Design review of a minibinder against a Caulobacter aspartyl protease

The target is an aspartyl protease from Caulobacter, possibly a single domain of it, with this sequence: MRSRVSFLIAFAALPWATLGVAHAGETRCWFENGAVIAPAAIGDMAGDYVVDLSAPRTLLHNTKAQMAGITTEAVTLPVQIAGLKASAVTVTIADLDDRGAGFVTPIAGVIGMDVLAGHSIEIDFSACQVRIDQPWRARRQVVLPVEVIDGLPTIAAAVSDGPTARSGAFAIDTASRAMARLSTREGRVAGKLDVNARHKAPARLRALSIAGVLAENVPATLAEDLPEGVSGTLGTALWARHRLRLSADARTLSIAP

The starting design is a 63-residue minibinder: MSRRVLRFILALAEYLERVLPDDLDITVTAEPAEPDAEPTDNSLILNDGGRFYRITITIEPRR

Backbone model:
């Protein structure tokens, strides 16, 4: 009878036992170093994928591409996640070793906003569940306006080194544990972050404010890969124990306990 | 500088980001000021429990 225990995923922990179960419009997820990991498929390559609202493009890991005989830099394939079927996605082949560094789970790729745009996306960071195009219910919530910059949904936030505060557009990072990553310009406001600090301990913002909620002494690092007009990213340490929902029209982000 | 002044300049920067055009960079600074300091076209004077600050708003085109 155990052979049907194909719920082998088994374990570990309960979280692994729930992975890979997808119902129409939802799937369970888990966290690897702050990255939201969920079962998905690019073409026939079913596997475990990072779900990243701060990624403008869907990526296939080059090792998976090689195993499938893909030799180009990009390929058009269907993408499936949580019951969503996107029929023709231009998927970029990328080396994802750094993204998955220190993960227990080998990742097959990254599901980005090119797939997710046009759909409502809910991520529950307490139970770890990804829901797409499902009803949203929240007794108490904060609803923030979203500006889409270069394909990335962003929210307004402000950072400060103490005497100087600057506002900007911040992408929603569901793929790293960093609390904040800042453009080089914003890093100068935040107390002159070392531009080479990506291999050192993170620096600290004197303060970060989102929707009038102040956080002080916030760990931050520099980011060199941000599109023009994006001031930084806000990572999963900020979203912990919350439920997020990006509306299908990408005009609002809802944040609830 | 007190937590109240810090909260004020952050809240002001966030508010201006929300209500002004999205092609602008907004900076809000707090500098110590004399009790008799006067506002300017782009600054106001904040009294935080007898400590005075010049709060300056700088708005520039976003690059």
């Amino acid at each position: 009878m155990r052979s049907r225990v194909s719920f082998l995923i088994a374990f570990a922990a309960l979280p692994w036992a729930t992975l890979g179960v997808a119902h129409a419009g939802e799937t369970r997820c888990w966290f690897e170093n702050g990255a939201v990991i969920a079962p998905a498929a690019i073409g026939d390559m079913a596997g475990d994928y990072v779900v990243d609202l701060s990624a403008p493009r869907t990526l296939l890991h080059n090792t998976k591409a090689q195993m499938a005989g893909i030799t180009t830099e990009a390929v058009t394939l269907p993408v499936q996640i949580a019951g969503l079927k996107a029929s023709a996605v231009t998927v970029t082949i990328a080396d994802l070793d750094d993204r998955g560094a220190g993960f227990v789970t080998p990742i097959a790729g990254v599901i980005g906003m090119d797939v997710l745009a046009g759909h409502s996306i809910e991520i529950d960071f307490s139970a770890c569940q990804v829901r797409i195009d499902q009803p949203w219910r929240a007794r108490r919530q904060v609803v923030l306006p979203v500006e889409v910059i270069d394909g990335l949904p962003t929210i307004a936030a402000a950072v400060s080194d103490g005497p100087t505060a600057r506002s900007g557009a911040f992408a929603i990072d569901t793929a790293s544990r960093a609390m904040a990553r800042l453009s080089t310009r914003e890093g100068r406001v935040a107390g002159k972050l070392d531009v080479n600090a990506r291999h050192k301990a993170p620096a600290r913002l004197r303060a970060l404010s989102i929707a009038g909620v102040l956080a002080e002494n916030v760990p931050a690092t520099l980011a060199e890969d941000l599109p023009e007009g994006v001031s930084g990213t806000l990572g999963t340490a900020l979203w912990a124990r919350h439920r997020l929902r990006l509306s299908a029209d990408a005009r609002t982000l809802s944040i609830a306990p | 500088m007190s937590r109240r002044v810090l909260r004020f300049i952050l809240a002001l920067a966030e508010y201006l980001e929300r209500v002004l055009p999205d092609d602008l960079d907004i900076t809000v600074t707090a500098e110590p000021a004399e009790p008799d300091a006067e506002p300017t076209d782009n600054s106001l004077i904040l009294n935080d429990g007898g400590r005075f600050y010049r709060i300056t708003i700088t708005i520039e085109p976003r690059r």

Every structure and outcome here is a computed prediction, and none has been measured.

The first design changes leucine 6 to glutamine and is flagged for a large predicted loss of affinity. In the starting design, our baseline, Leu6 sits in the binder's first helix and rests against the target's Gly162, Arg206, Ala207 and Glu216. With glutamine, the binder has no reliable placement. Although two of those neighbors are charged, their side chains have nonpolar stems, so the site probably suits a hydrocarbon better than an amide.

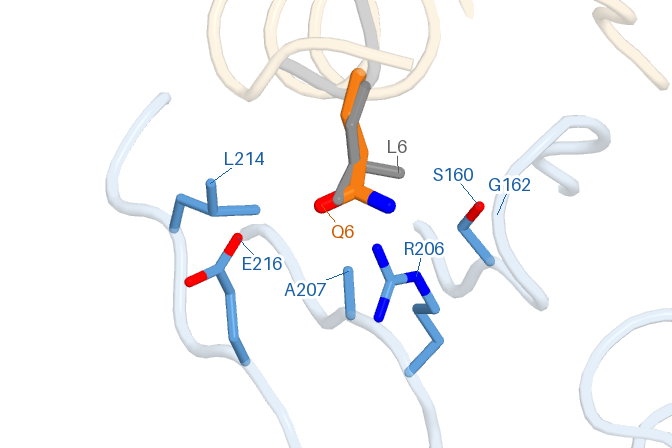
Leucine 6 to glutamine near the target's Gly162, Arg206, Ala207 and Glu216, with the old side chain gray, the new one orange and target residues blue. Dashes in these pictures mark polar contacts in a single prediction; the text counts only contacts that most of the models share.

Pairing isoleucine 9 to histidine with aspartate 25 to leucine merits a look, because it is predicted to impair binding. In the helix, His9 keeps isoleucine's contacts with the target's Pro163 and Ala165 and adds a hydrogen bond to Ser160. In the binder's first strand, Leu25 touches the target's Arg166 and Arg188 but cannot form the salt bridges that Asp25 makes with Arg166 and Arg185. Losing that charge is a plausible cost, though either substitution could be responsible.

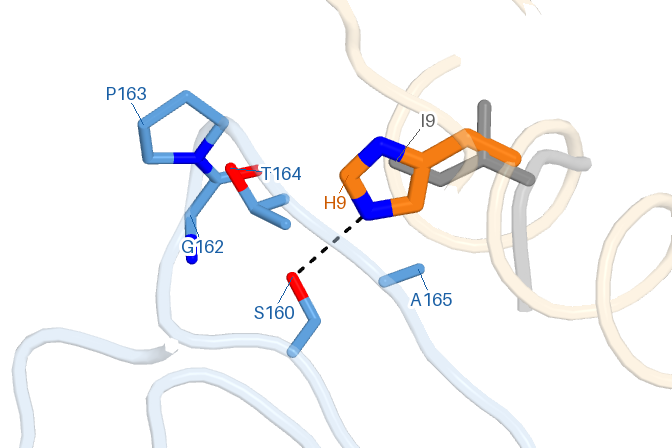
Isoleucine 9 to histidine, with the target's Ser160, Pro163 and Ala165.

In the computed comparison, leucine 6 to glutamine together with isoleucine 26 to leucine weakens binding sharply. The baseline's Ile26 forms a backbone hydrogen bond with the target's Ser167, but this design docks too uncertainly to show whether Leu26 retains it. Gln6 has the same effect alone, so we learn little about position 26.

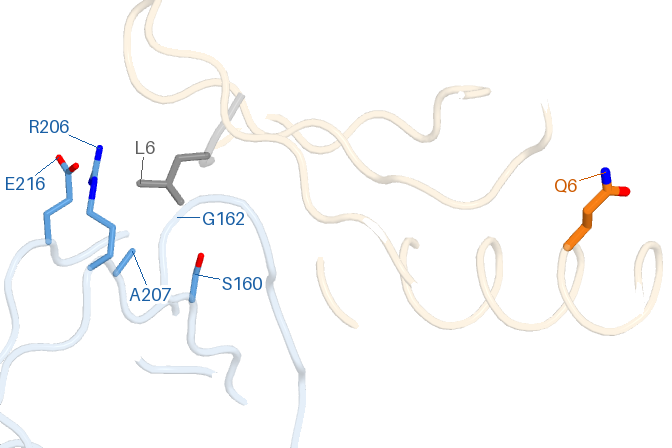
Leucine 6 to glutamine, overlaid on the baseline pose near the target's Arg206, Ala207 and Glu216.

Alanine 30 to leucine earns a flag for a predicted gain in affinity. At this end of the first strand, Ala30 holds the target's Pro163 through a backbone hydrogen bond. Leu30 keeps the bond and also lies against the proline, and that added nonpolar contact probably explains the gain. The helix contacts shift too: the binder's Arg7 reaches the backbone of the target's Gly212, while Ile9 loses touch with Pro163. This design becomes the baseline.

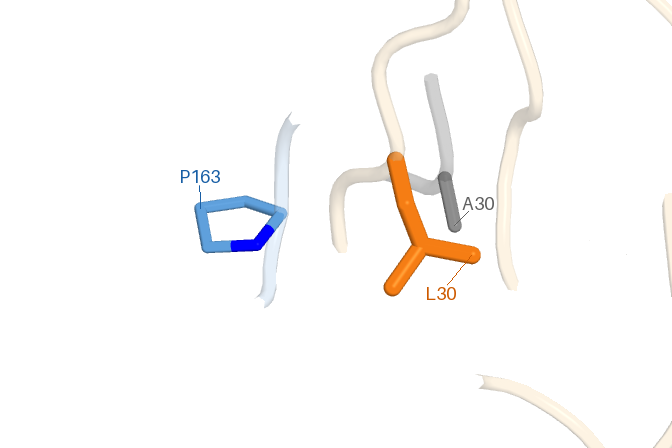
Alanine 30 to leucine, beside the target's Pro163.

Isoleucine 9 to leucine with leucine 30 to phenylalanine deserves attention, as it is expected to impair binding severely. Leu9 meets the target's Ala165 just as isoleucine does. Phe30 preserves both the backbone bond and the packing with the target's Pro163, and extends to Gly162. These contacts do not explain the drop, and neither substitution is tested alone.

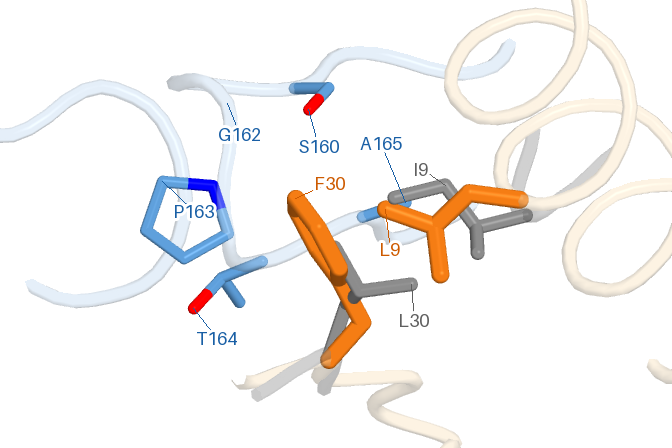
Isoleucine 9 to leucine and leucine 30 to phenylalanine, with the target's Gly162, Pro163 and Ala165.

The calculations predict weaker binding for glutamate 14 to glutamine combined with aspartate 25 to asparagine. Each replaces an acid with a neutral amide of similar size. In the helix, Gln14 still touches the target's Ala158 and reaches Ser167, but gives up glutamate's hydrogen bond to Ser209. Asn25 loses the salt bridges to the target's Arg166 and Arg185 and only grazes the former. Both designs that neutralize Asp25 fare worse, which suggests that its charge helps, although each carries a second substitution.

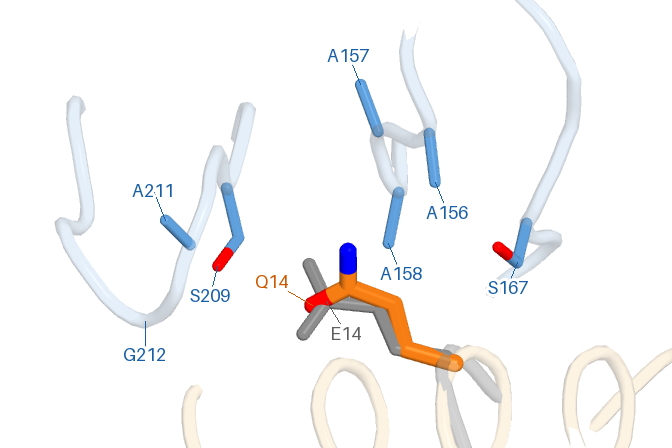
Glutamate 14 to glutamine, with the target's Ala158, Ser167 and Ser209.

The flag on leucine 6 to arginine is a steep predicted loss of affinity. Leucine's packing against the target's Arg206 and Ala207 gives way to a complex that cannot be modelled with confidence. Arginine could in principle pair with the target's nearby Glu216, but it also brings positive charge close to Arg206. Taken with glutamine, the simplest inference is that this spot tolerates polar side chains poorly.

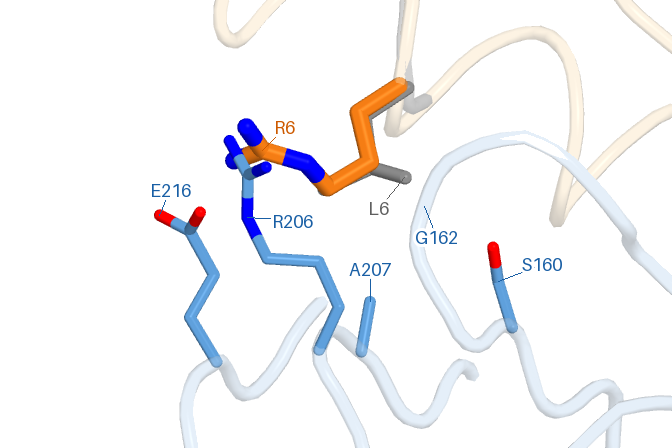
Leucine 6 to arginine, overlaid on the baseline pose near the target's Arg206, Ala207 and Glu216.

Isoleucine 26 to proline is worth examining, because it improves predicted binding. In the current baseline this strand residue only brushes the target's Arg166, and proline does the same. Elsewhere, the binder's Asp22 is no longer close to the like charge of the target's Glu147, while Asp25 loses its salt bridge to Arg185. The contacts offer no clear explanation, though proline's ring may stiffen the backbone in a useful shape. Pro26 joins Leu30 in the baseline.

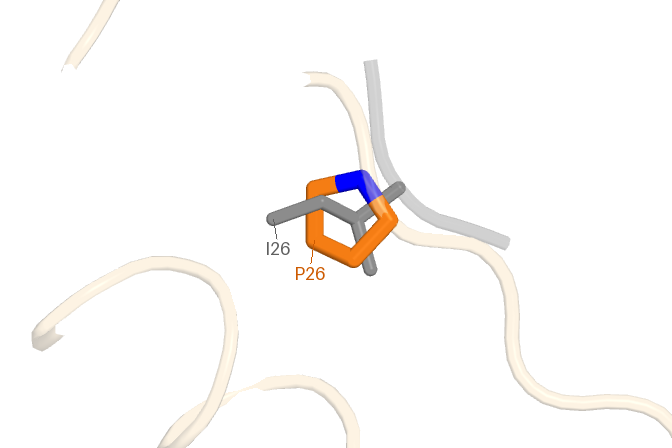
Isoleucine 26 to proline, with no target residue near enough to be drawn.

In the modelling, valine 28 to histidine weakens binding greatly. Val28 lies midway along the first strand and forms a backbone hydrogen bond with the target's Ala165. With histidine, no dependable binding arrangement emerges. Valine's branched side chain favors strand geometry, and a larger, polar ring may disturb the strand or crowd its surroundings.

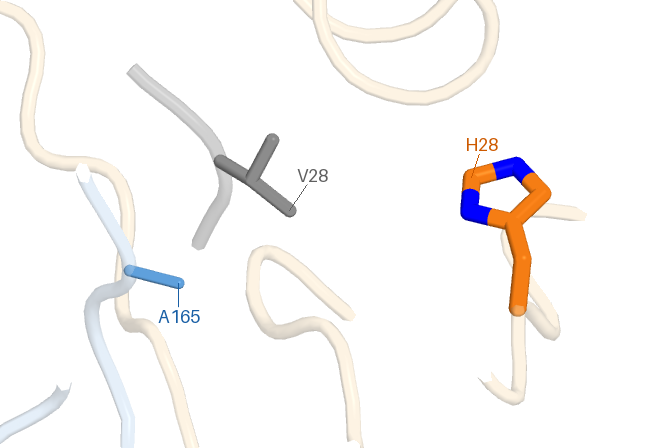
Valine 28 to histidine, overlaid on the baseline pose beside the target's Ala165.

Arginine 7 to methionine is flagged as making little predicted difference to affinity. From the helix, Arg7 rests on the target's Leu214 and donates a hydrogen bond to the backbone of Gly212. Methionine keeps the nonpolar contact and drops the bond, while the binder's Asp25 regains its salt bridge to the target's Arg185. The bond to Gly212 therefore appears dispensable or easily offset. The baseline keeps Arg7.

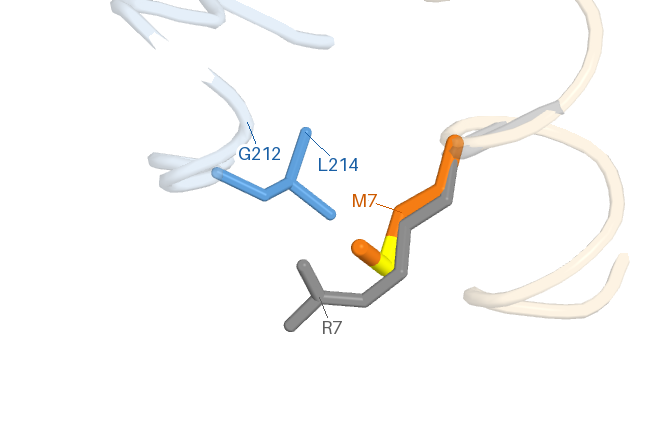
Arginine 7 to methionine, with the target's Gly212 and Leu214.

Leucine 10 to proline warrants a look, since it is predicted to impair binding badly. Leu10 reaches from the helix onto the target's strands, covering Ala158, Val159, Ser160 and Ser209. The proline design finds no convincing position on the target. Proline is too short to cover that patch and lacks the backbone hydrogen a helix needs, so both packing and fold may suffer.

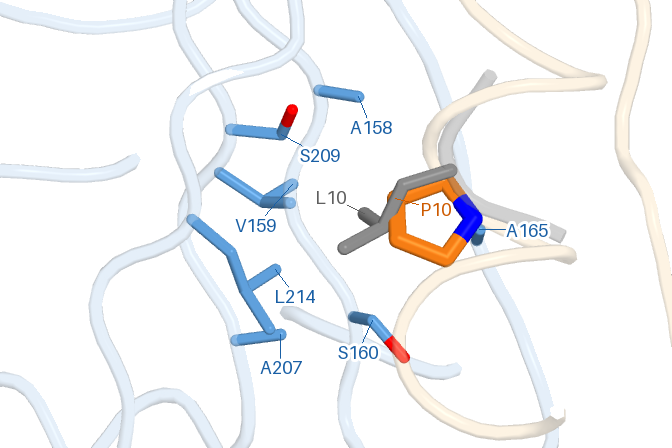
Leucine 10 to proline, with the target's Ala158, Val159, Ser160 and Ser209.

Our computed results show much weaker binding for glutamate 60 to lysine with arginine 62 to lysine. Glu60, in the binder's third strand, forms a salt bridge with the target's Lys192, while Arg62, in the following loop, sits near the like-charged target Arg188. Neither new lysine holds a lasting contact with the target. Reversing the charge at position 60 is the likelier cause, since position 62 stays positive, but the pair cannot be separated.

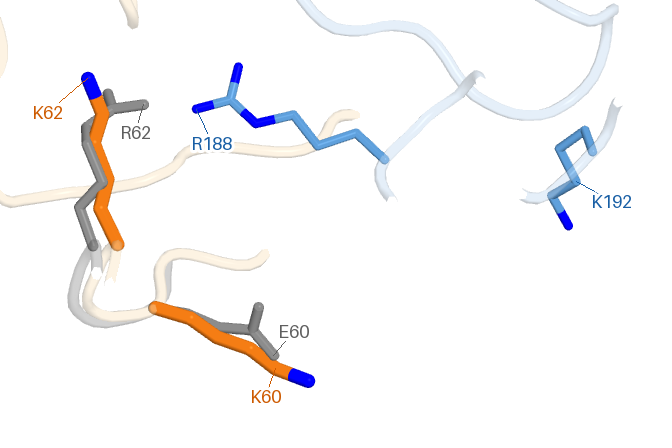
Glutamate 60 to lysine and arginine 62 to lysine, with the target's Arg188 and Lys192.

Glutamate 17 to threonine with leucine 30 to isoleucine draws a flag for a predicted affinity gain. In the helix, the smaller, uncharged Thr17 touches the target's Ser167, as glutamate does. Ile30 retains leucine's backbone bond and packing with the target's Pro163. Isoleucine generally suits strands better than leucine, but the unchanged contacts leave the gain unexplained, and neither substitution can take the credit alone. Both enter the baseline alongside Pro26.

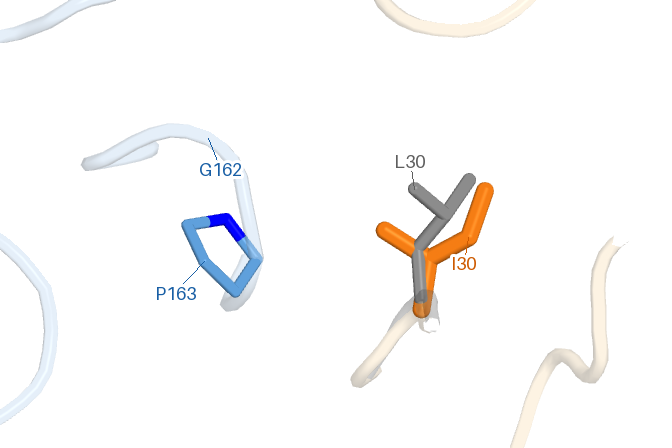
Leucine 30 to isoleucine, with the target's Gly162 and Pro163.

Isoleucine 9 to glutamine is of interest because it is expected to impair binding. Gln9 keeps isoleucine's contact with the target's Ala165 and adds hydrogen bonds to Ser160 and to the backbone of Gly162 and Pro163. Those bonds may not repay the cost of taking an amide out of water. All three replacements for Ile9 appear in poorer designs, which hints that its branched shape matters too, though only glutamine is tested alone.

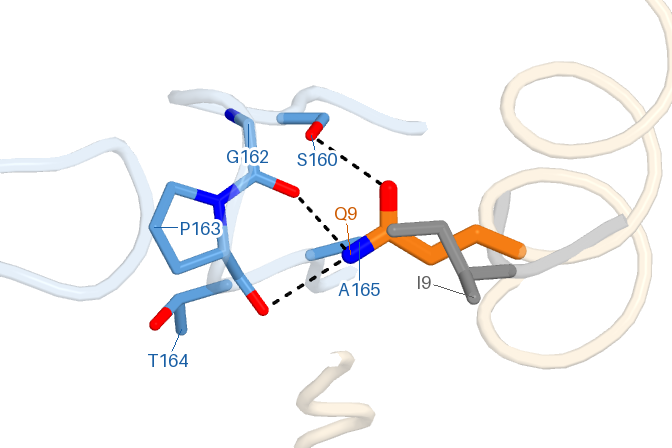
Isoleucine 9 to glutamine, with the target's Ser160, Gly162, Pro163 and Ala165.

By our calculations, leucine 6 to isoleucine leaves binding about the same. In the current baseline, Leu6 contacts the target's Arg206, Ala207 and Glu216, whereas Ile6 keeps only Arg206. Set beside glutamine and arginine, this suggests that nonpolar character matters more here than the exact contacts. Leu6 stays in the baseline.

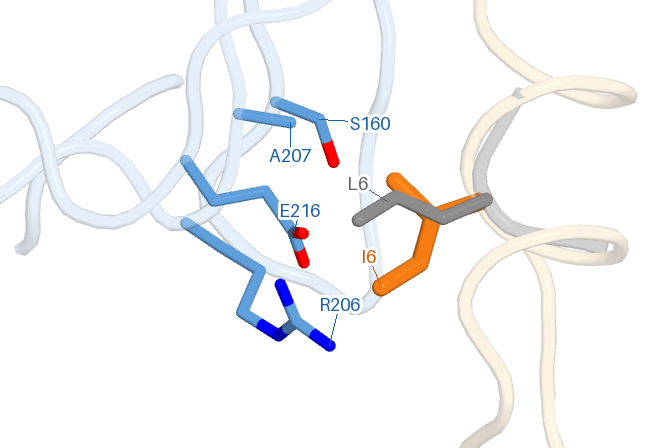
Leucine 6 to isoleucine, with the target's Arg206, Ala207 and Glu216.

Valine 28 to arginine is flagged for a major predicted loss of affinity. As with histidine, the binder's placement becomes unreliable, so the backbone bond from Val28 to the target's Ala165 cannot be confirmed in the new design. Both replacements are larger and more polar than valine, and either property could unsettle the pairing between binder and target strands.

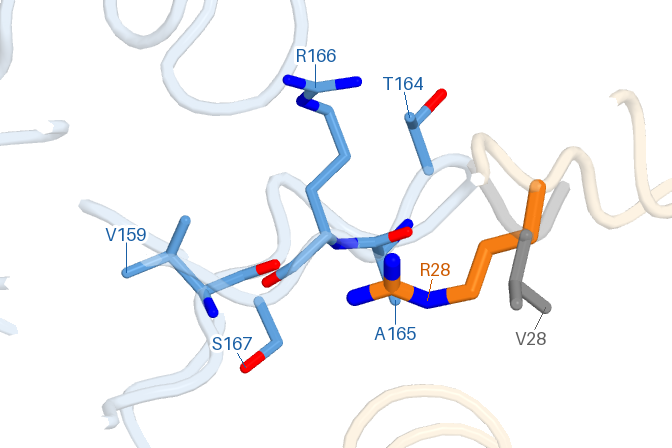
Valine 28 to arginine, overlaid on the baseline pose near the target's Thr164, Ala165 and Arg166.

The best design overall carries glutamate 17 to threonine, isoleucine 26 to proline and alanine 30 to isoleucine, the last by way of leucine. It has a confidently modelled interface and is predicted to bind far better than the starting design: MSRRVLRFILALAEYLTRVLPDDLDPTVTIEPAEPDAEPTDNSLILNDGGRFYRITITIEPRR

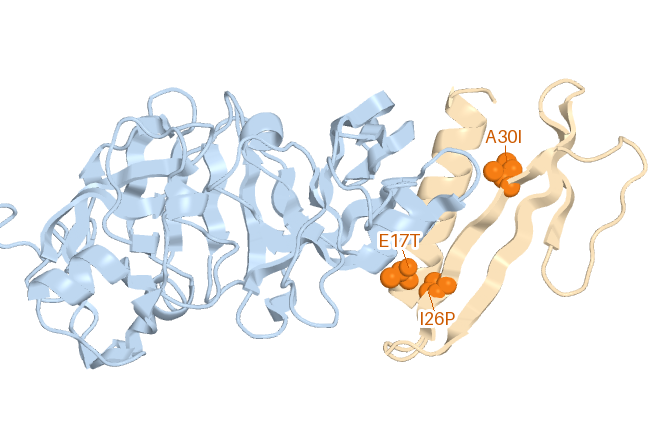
The whole final complex, with the target pale blue, the binder pale orange and the side chains that differ from the start as orange spheres.

The predictions favor a binder that lays a nonpolar helix face on this target and pairs a strand with the stretch from Pro163 to Arg166. On the helix, they favor leucine or isoleucine at position 6 against the target's Arg206, isoleucine at 9 against Ala165, and leucine at 10 over Ala158 to Ser160. Position 7 accepts arginine or methionine against the target's Leu214. On the strand, they favor valine at 28 and leucine or isoleucine at 30, with backbone bonds to the target's Ala165 and Pro163 respectively. Proline at 26 is favored for unclear reasons.

Evidence from paired substitutions more tentatively supports threonine at binder position 17, glutamate at 14, and acids at 25 and 60, facing the target's Arg166 and Arg185 and its Lys192 respectively. The predictions argue against polar side chains at 6 and 9, even where they add hydrogen bonds at 9, against proline at 10, against large polar residues at 28, and against combining leucine at 9 with phenylalanine at 30.